# Reshaping a nanobody's grip on an oyster lectin domain

The target is a C-type lectin domain-containing protein from the oyster family, Ostreidae. The site spans a helical stretch, several loops and a short piece of strand, with a mix of polar, charged and nonpolar side chains. The binder is a 123-residue nanobody.

Target sequence: MIRIFCFVVLVTVASTERACDNGWLPYNNHCYWLSPSPLSFNNAVDICSKKGSNLIEIKDAAEEKWVFLQSRIRRYKTFWIGLTDVVNQNEYVYSSSGTKPIYTNWDKGQPQIGTKEDCAALPIDRKKWHDYPCSSKLQYICRKPANHYV

Starting nanobody: QVQLVESGGGLVQAGGSLRLSCAASGRTSGLKTMGWFRQAPGKERESVAAISLSGGSTHYADSVKGRFTISRDNSKNTVYLQMNSLKPEDTAVYYCAAGLFYIAFRESFFDYWGQGTQVTVSS

Backbone model:
Amino acid sequence: MIRIFCFVVLVTVASTERACDNGWLPYNNHCYWLSPSPLSFNNAVDICSKKGSNLIEIKDAAEEKWVFLQSRIRRYKTFWIGLTDVVNQNEYVYSSSGTKPIYTNWDKGQPQIGTKEDCAALPIDRKKWHDYPCSSKLQYICRKPANHYV
Amino acid sequence: QVQLVESGGGLVQAGGSLRLSCAASGRTSGLKTMGWFRQAPGKERESVAAISLSGGSTHYADSVKGRFTISRDNSKNTVYLQMNSLKPEDTAVYYCAAGLFYIAFRESFFDYWGQGTQVTVSS
């Protein structure tokens, strides 16, 4: 009786819980939501926050490659990256933590010094990061931890 | 839907002190930073001080370093600006602002603004 109950409980729990909510794509113990329409940087940050997530902060080349593929499938032209120079001009930090990134993929001559382009984005045709005016309306990607490890 | 209310402004003699308060109310769950800005007559508004509501890290304009201190209470929704050794050039309307970034200092990164409180420093 006890062994049968424990076996049934384990199977039921494993079969009923998804790694990510509907509309979110799983990757490497995180969930990604790709926007259906563009927003300004601050509005994108706000929407991701309301979803219990953050605007994407690309951590490494493998994550970048995967996210880039997903964005191409959805016909994105450019999407926001959670990096800004909100404290000191031309010193980009993660928007969620204020810490400097370890991984970067800036295009040659980027970020542009002395412009009003204060927010980082990834143009699909360039494959490398550029800064844009934070008021630009671009697609965005929210990221949060998975509900459980898969 | 965030409301910011400043208090503590007034008239003070040079060398004196004031403490400004800013209380945030409404839908505050997304706020991550708060700060103080000031605008003197005929001048552009400038950043004075900012604080992270989660980590407590701070930033100051060079003109106020060592004289002004930004702080927060345990609620994370109220910030203070302690202004010491006040000078006539500190005379301005002081605005509280709040934003969605972990920490910000530059004006364009603040989404919510108070109505301002006057600080006047007499010589």
């Amino acid at each position: 009786m006890i062994r049968i109950f424990c076996f049934v409980v384990l199977v039921t729990v494993a079969s009923t819980e998804r790694a990510c909510d509907n509309g979110w794509l799983p990757y490497n113990n995180h969930c990604y939501w790709l926007s259906p329409s563009p927003l300004s940087f601050n509005n994108a940050v706000d929407i991701c926050s309301k979803k219990g997530s953050n605007l994407i902060e690309i951590k490494d080349a493998a994550e970048e490659k995967w996210v880039f593929l997903q964005s191409r499938i959805r016909r994105y032209k450019t999407f926001w990256i959670g990096l800004t120079d909100v404290v000191n001009q031309n010193e980009y930090v993660y928007s969620s933590s204020g810490t400097k990134p370890i991984y970067t993929n800036w295009d040659k001559g980027q970020p542009q010094i002395g412009t009003k382009e204060d927010c980082a984005a990834l143009p699909i045709d360039r494959k490398k990061w550029h800064d844009y005016p934070c008021s630009s309306k671009l697609q965005y990607i929210c990221r949060k931890p998975a509900n459980h490890y898969v | 839907q965030v409301q910011l209310v400043e208090s503590g402004g007034g008239l003070v003699q040079a060398g004196g002190s004031l403490r400004l308060s800013c209380a945030a109310s409404g839908r505050t769950s997304g706020l991550k930073t708060m700060g103080w800005f000031r605008q003197a007559p005929g001048k552009e508004r400038e950043s004075v001080a900012a604080i992270s509501l989660s980590g407590g890290s701070t930033h100051y304009a060079d003109s106020v370093k060592g004289r002004f201190t930004i702080s927060r209470d345990n609620s994370k929704n109220t910030v203070y600006l302690q202004m010491n050794s006040l000078k006539p050039e500190d005379t301005a309307v002081y605005y509280c602002a709040a934003g969605l970034f972990y920490i910000a200092f530059r004006e364009s990164f603040f989404d919510y603004w108070g109505q301002g409180t006057q600080v006047t420093v007499s010589s």

All structures and binding effects here are computed predictions, not measurements. Numbering runs sequentially along each chain rather than following an antibody scheme.

The starting nanobody makes contact mainly through CDR3, its third binding loop. Each round makes one or more substitutions in the incumbent, the best design so far.

## Round 1: R106W

Is R106W harmful or helpful to the complex?

Prediction: Harmful.

The binder's Arg106, in CDR3, forms salt bridges with target Asp85 and Asp118, hydrogen-bonds to the backbone at Asp85 and Val86, and lies against Val86, Val87 and Gln89. Tryptophan offers bulk without charge, so losing the salt bridges is a likely cost. The variant cannot be placed reliably on the target, and arginine stays.

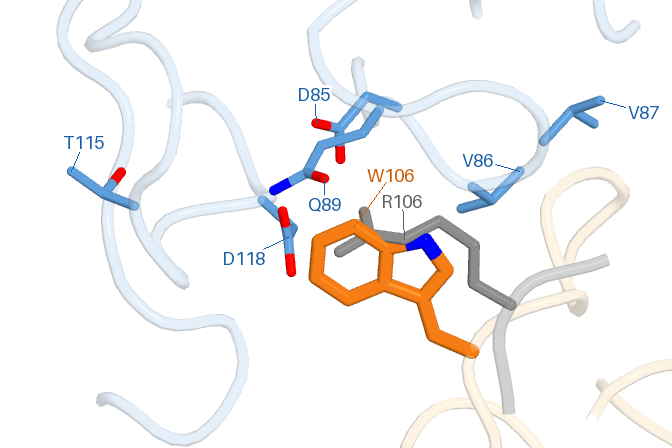
R106W laid onto the earlier pose beside target Asp85, Val86 and Asp118, with the old side chain gray, the new one orange and target residues blue. These views use one predicted model apiece and draw its polar contacts as dashes; the discussion ignores those that don't recur across predictions.

## Round 2: D111Q

Which direction does affinity move with D111Q?

Prediction: Downward.

Late in CDR3, Asp111 hydrogen-bonds to target Asn42. Glutamine can also form hydrogen bonds, but it is longer and neutral, which may suit this partner less well. No dependable pose emerges, and aspartate is kept.

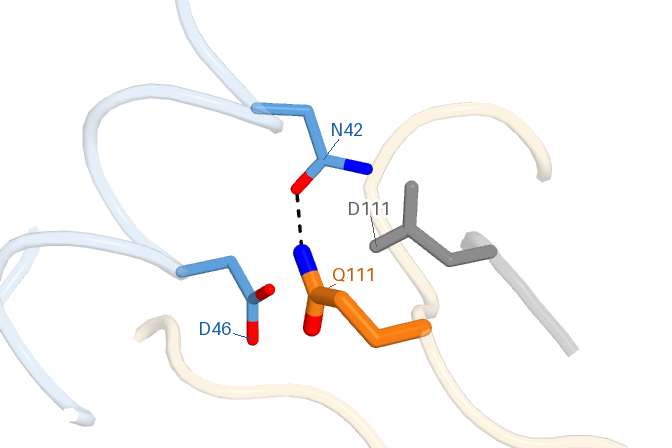
D111Q with target Asn42 and Asp46.

## Round 3: F109Y

Is F109Y better, worse or the same as the incumbent for binding?

Prediction: Better.

CDR3's Phe109 rests against target Val86, Asp118 and Cys134. Tyrosine keeps the Val86 and Asp118 contacts and adds a hydrogen bond to Asp118, a plausible benefit of placing a hydroxyl near a carboxylate.

The pose also shifts. The backbones of binder Leu100 and Tyr102 gain hydrogen bonds to target Asn42, and Tyr102 meets target Phe41. Meanwhile, target Val86 loses its contact with binder Ala104 and its backbone-to-backbone bonds with Phe105 and Arg106. F109Y is carried forward.

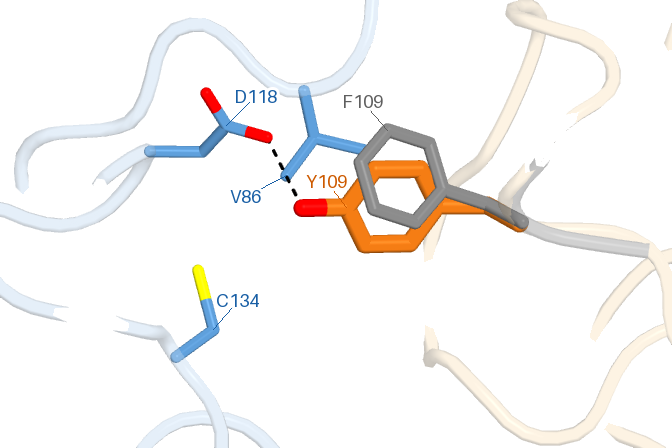
F109Y with target Val86, Asp118 and Cys134, the old binder laid onto the new pose.

## Round 4: L100N

What is the verdict on L100N: tighter, looser or the same binding?

Prediction: About the same.

CDR3's Leu100 now engages target Asn42 through its backbone, and asparagine makes the same hydrogen bond. The side chain appears to matter little in this pose. The incumbent stands.

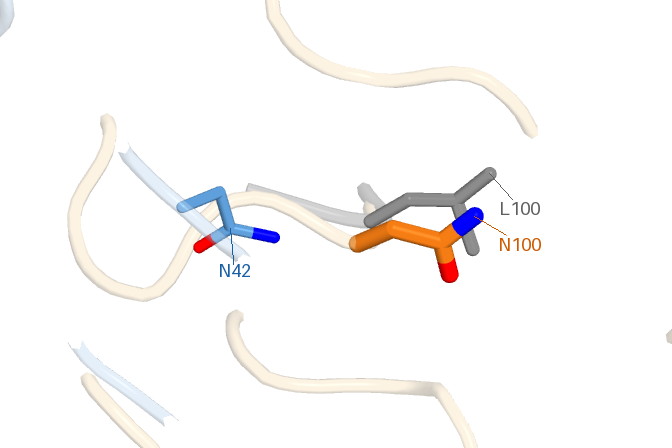
L100N with target Asn42.

## Round 5: F101R

What impact does F101R have on binding strength?

Prediction: It decreases sharply.

Phe101 in CDR3 sits against target Phe41, Asn42, Val86 and Cys134. This largely nonpolar patch probably offers little to compensate for burying arginine's charge. The variant has no trustworthy pose and is dropped.

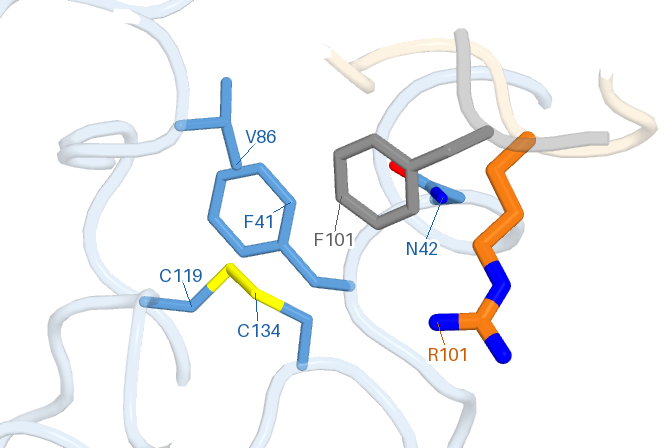
F101R with target Phe41, Asn42, Val86 and Cys134.

## Round 6: F101E/Y102H/I103L/F105Y

Does F101E/Y102H/I103L/F105Y help or harm the complex?

Prediction: It does considerable harm.

All four positions lie in CDR3. Phe101 occupies the patch just described, while Ile103 and Phe105 touch target Val87. Tyr102 contacts target Phe41, Val45 and Ser95, with hydrogen bonds to Asn42 and the Ser95 backbone.

A charged glutamate in the nonpolar patch is one suspect, but with simultaneous changes and no reliable pose, the blame cannot be assigned. None is kept.

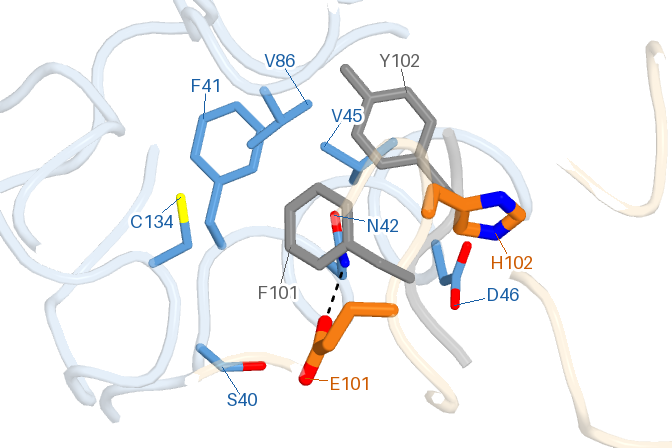
Y102H and F101E with target Phe41, Asn42, Val45, Val86 and Cys134.

## Round 7: Y102Q

Which way does affinity move with Y102Q?

Prediction: Downward.

The binder's Tyr102 lays a broad ring against target Phe41 and Val45 while hydrogen-bonding to the Ser95 backbone. Glutamine is polar too, but probably cannot replace that packing in the loop as it stands. Its own contacts are uncertain, and tyrosine stays.

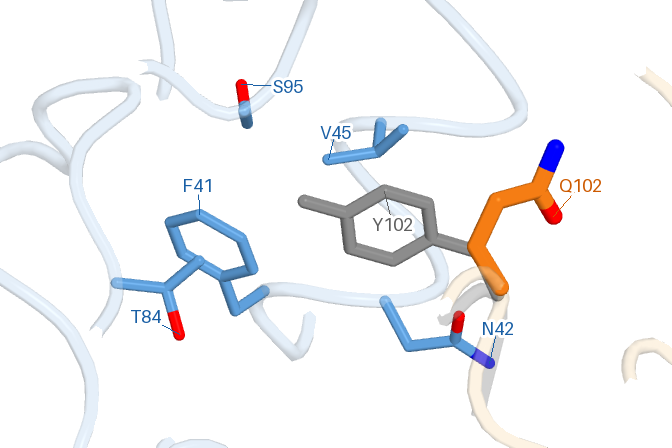
Y102Q laid onto the earlier pose, with target Phe41, Val45 and Ser95.

## Round 8: Y109R

Does Y109R bind better than, worse than or the same as the incumbent?

Prediction: Far worse.

The binder's Tyr109 touches target Val86 and hydrogen-bonds to Asp118. Arginine could in principle pair with that aspartate, yet no convincing pose results. Since phenylalanine and tyrosine both fit here, the ring seems more valuable than a complementary charge. Tyr109 remains.

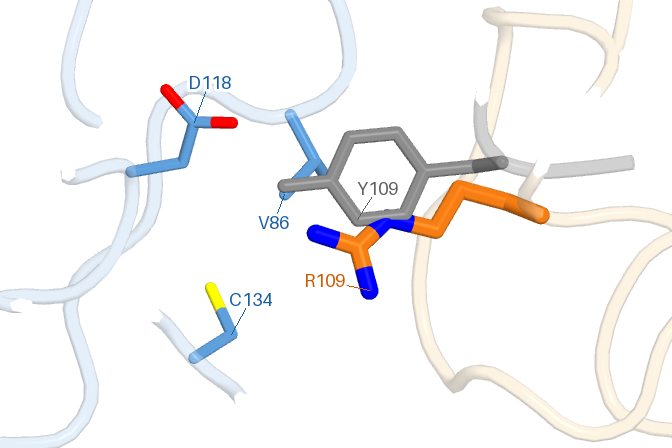
Y109R with target Val86, Asp118 and Cys134.

## Round 9: R106K

Is binding tighter, looser or the same with R106K?

Prediction: Much looser.

The binder's Arg106 bridges target Asp85 and Asp118 and hydrogen-bonds to the backbones of Asp85 and Val86. Lysine keeps the charge, but its single amine probably cannot reach as many partners as arginine's flat, branched guanidinium group. The variant finds no clear placement and is set aside.

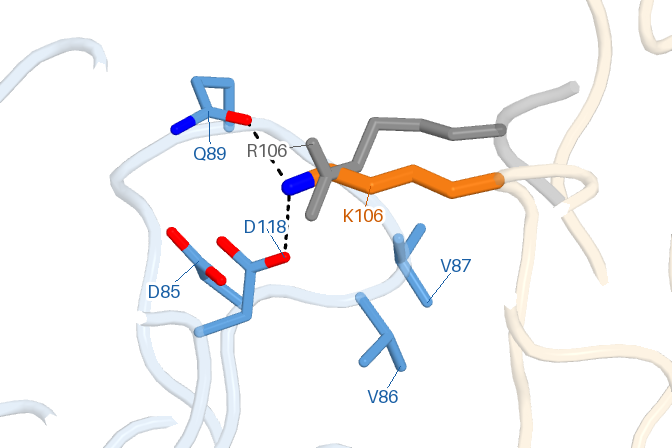
R106K with target Asp85, Val86, Gln89 and Asp118.

## Round 10: I103F

How does I103F affect binding strength?

Prediction: It increases.

The binder's Ile103 leans on target Val87, as does the new phenylalanine, so that contact alone does not explain the gain. Nearby, binder Phe105 and Arg106 regain backbone-to-backbone bonds with target Val86, replacing Arg106's other hydrogen bond to that residue. Binder Tyr102 trades its bond to the target's Ser95 backbone for one to Thr84.

The larger ring may help the two backbones line up. I103F joins F109Y in the incumbent.

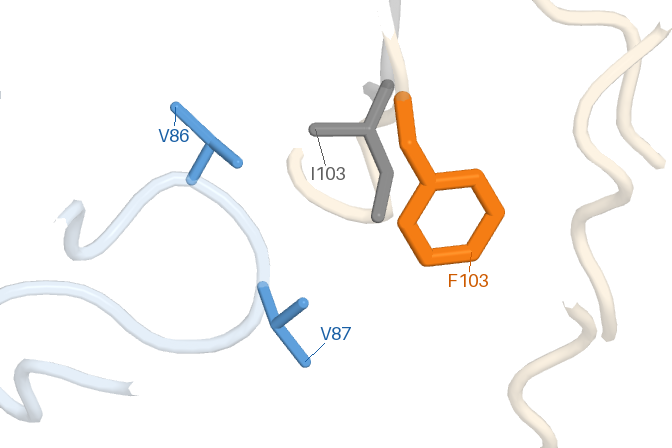
I103F with target Val86 and Val87.

## Round 11: F101V/Y102G/F103L/Y109F

Is F101V/Y102G/F103L/Y109F helpful or harmful to the complex?

Prediction: Harmful.

The pose shifts. Binder position 101 keeps target Asn42 but exchanges Val86 and Cys134 for Phe41 and Val45. Gly102 holds none of tyrosine's contacts, and Leu103 only grazes target Val86 and Val87. Phe109 spreads across target Thr84, Asp85, Val86, Asp118, Cys119 and Cys134 but loses the hydrogen bond to Asp118.

Elsewhere, binder Lys32 gains a hydrogen bond to target Ser49, and Leu100 gives up its bond to target Asn42 to rest on Asp46. The gains apparently fall short of the losses, though no single substitution can be blamed. The incumbent holds.

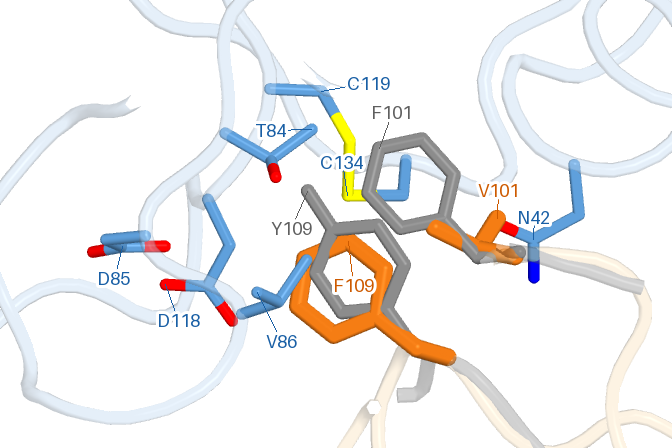
Y109F and F101V with target Asn42, Val86, Asp118 and Cys134, the old binder laid onto the new pose.

## Round 12: L100H

Where does affinity go with L100H?

Prediction: It stays roughly put.

Binder His100 keeps leucine's backbone hydrogen bond to target Asn42 and adds nothing new. As with asparagine, this suggests that the backbone does the work in this pose. Leucine is retained.

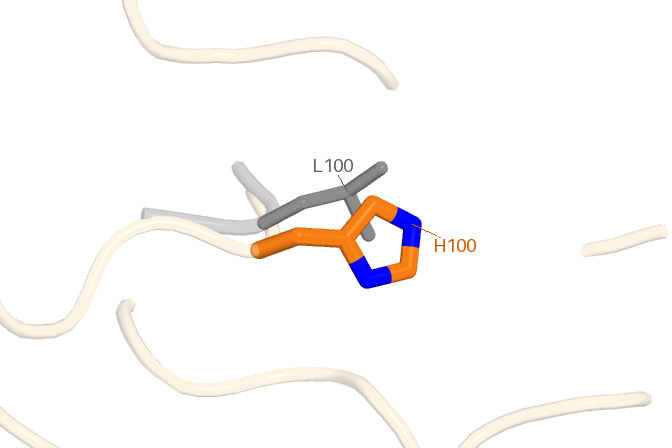
L100H, with no target residue near enough to draw.

## Round 13: R106Y

Is R106Y better, worse or the same as the incumbent for binding?

Prediction: Far worse.

Tyrosine cannot reproduce the salt bridges from binder Arg106 to target Asp85 and Asp118, and the variant's pose is unresolved. Together with tryptophan and lysine, it suggests that the site favors both arginine's charge and its shape. Arg106 stays.

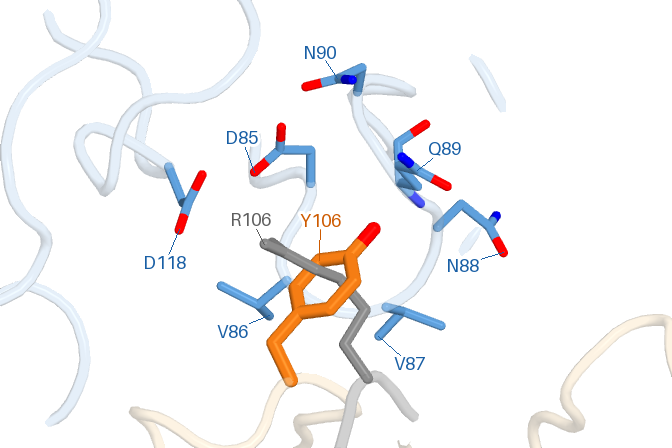
R106Y with target Asp85, Val86, Asn88, Gln89 and Asp118.

## Round 14: G30S

What is the verdict on G30S: tighter, looser or unchanged?

Prediction: Essentially unchanged.

Gly30 lies in CDR1, the nanobody's first binding loop. Neither it nor serine makes lasting contact with the target, which fits the neutral result. The substitution is not adopted.

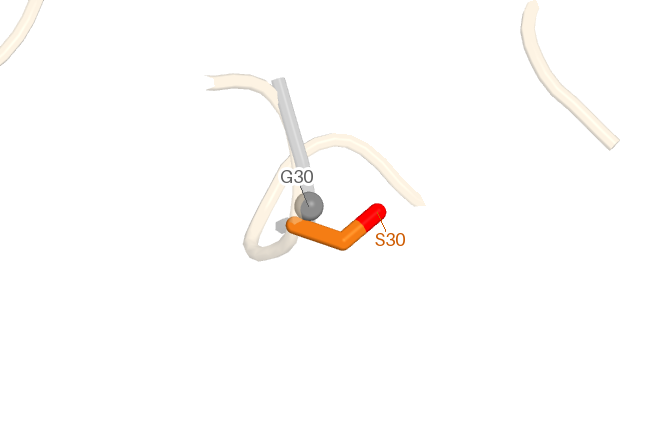
G30S, with no target residue near enough to draw.

## Round 15: Y109L

What does Y109L do to binding strength?

Prediction: It falls steeply.

Leucine lacks both the flat ring and the hydroxyl that binder Tyr109 presents to target Val86 and Asp118, and no reliable pose emerges. Phenylalanine supports a pose without the hydroxyl, so the missing ring is probably much of the problem. Tyrosine is kept.

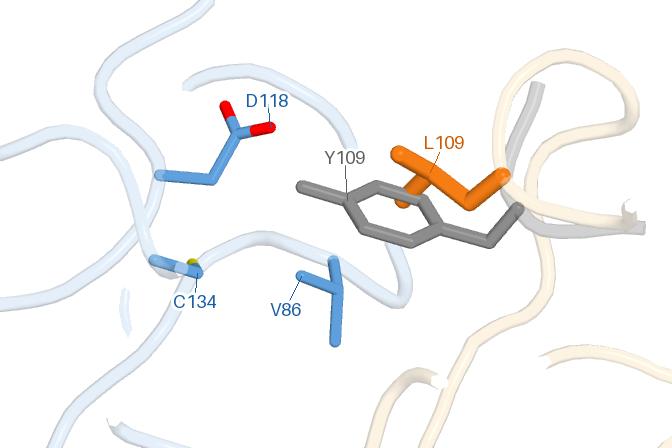
Y109L with target Val86, Asp118 and Cys134.

## Round 16: Y102A

Is Y102A harmful or helpful to the complex?

Prediction: Very harmful.

The binder's Tyr102 now nestles against target Phe41, Val45, Thr84 and Ser95 and hydrogen-bonds to Thr84. With the rest of the loop unchanged, alanine's methyl group probably leaves that space unfilled. The variant cannot be positioned with confidence and is discarded.

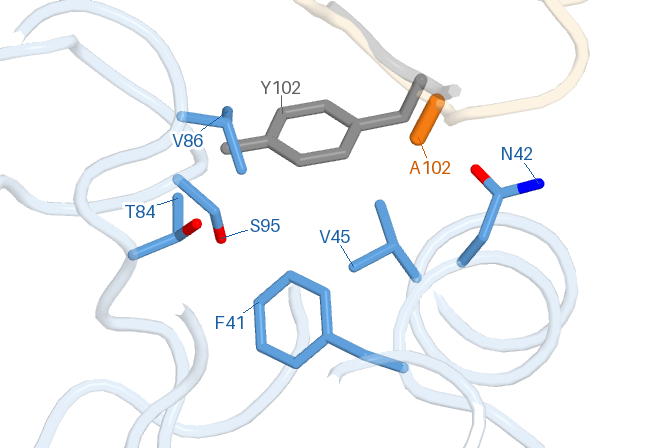
Y102A with target Phe41, Val45, Thr84 and Ser95.

## Round 17: Y102L

Which direction does affinity take with Y102L?

Prediction: Steeply downward.

Leucine offers more nonpolar bulk than alanine, but cannot copy binder Tyr102's shape or its hydrogen bond to target Thr84. The pose is again uncertain. In this version of the loop, hydrophobicity alone seems insufficient, and the incumbent stays.

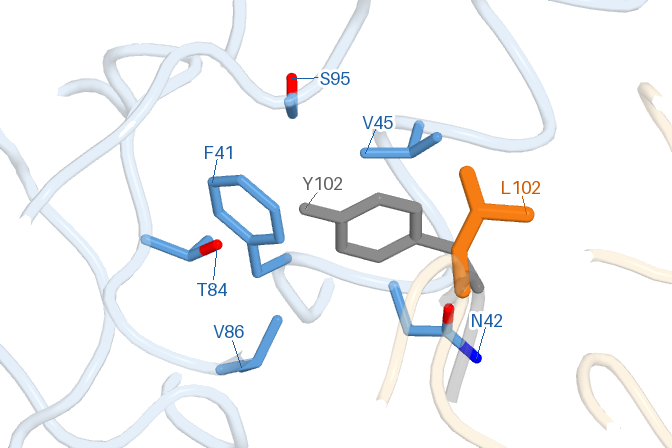
Y102L laid onto the earlier pose, with target Phe41, Val45, Thr84 and Ser95.

## Round 18: L100H/F101V/Y102Q/S108V

Is L100H/F101V/Y102Q/S108V better, worse or the same as the incumbent for binding?

Prediction: Far better.

The pose shifts, and CDR3 redistributes its contacts. His100 trades the backbone bond to target Asn42 for packing and a hydrogen bond with Asp46. Val101 leaves phenylalanine's patch for target Val45 and Thr84, previously covered by Tyr102, while Gln102 only brushes the target. Where Ser108 had no lasting contact, Val108 meets target Glu117 and Cys134 and bonds to Asn42 through its backbone.

Elsewhere, binder Lys32 gains a hydrogen bond to target Ser49, Phe103 moves from target Val87 to Ser97 and Gly98, and Tyr109 lets go of target Asp118.

Alone, L100H is predicted to be neutral, and Y102Q weakens an earlier incumbent. Tyrosine may become dispensable here because Val101 takes over part of its surface, but the credit belongs to the combination. All four substitutions are kept.

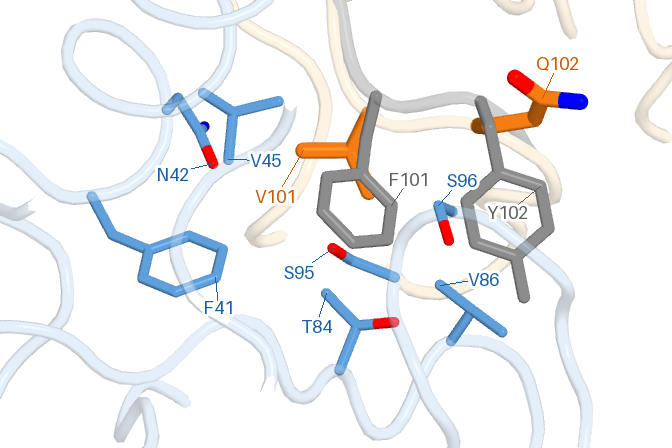
F101V and Y102Q with target Phe41, Val45, Thr84, Val86 and Ser95, the old binder laid onto the new pose.

## The resulting design

The best design overall is L100H/F101V/Y102Q/I103F/S108V/F109Y. It is predicted to bind far better than the starting nanobody, and its interface is modelled with confidence.

Final sequence: QVQLVESGGGLVQAGGSLRLSCAASGRTSGLKTMGWFRQAPGKERESVAAISLSGGSTHYADSVKGRFTISRDNSKNTVYLQMNSLKPEDTAVYYCAAGHVQFAFREVYFDYWGQGTQVTVSS

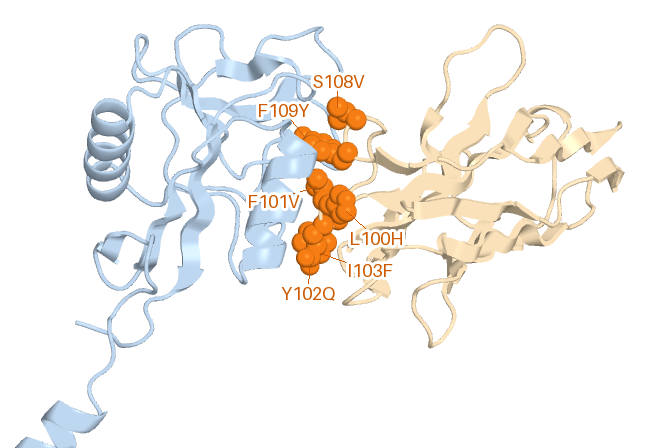
The whole final complex, with the target pale blue, the binder pale orange and side chains that differ from the start as orange spheres.

## What this target wants from a binder

The predictions favor arginine at binder position 106, paired with target Asp85, and an aromatic ring at 109, preferably tyrosine. In the final pose, Tyr109 hydrogen-bonds to target Asp85 and sits among Phe41, Thr84, Val86 and Cys119. Phenylalanine is favored over isoleucine at 103, while the backbones of binder Phe105 and Arg106 pair with that of target Val86.

Polar contacts complete the modelled interface: binder Asp111 with target Asn42, His100 with target Asp46, Lys32 with target Ser49, and framework Glu44 with target Lys116. Of these, only Asp111 is shown to matter by a single substitution.

Positions 101 and 102 are best chosen together. With Phe101 in place, the predictions favor Tyr102 over glutamine, alanine or leucine. The strongest predicted arrangement instead places compact valines at 101 and 108, alongside His100 and Gln102.

The predictions argue against a charged residue at 101, lysine or an aromatic at 106, arginine or leucine at 109, and glutamine at 111.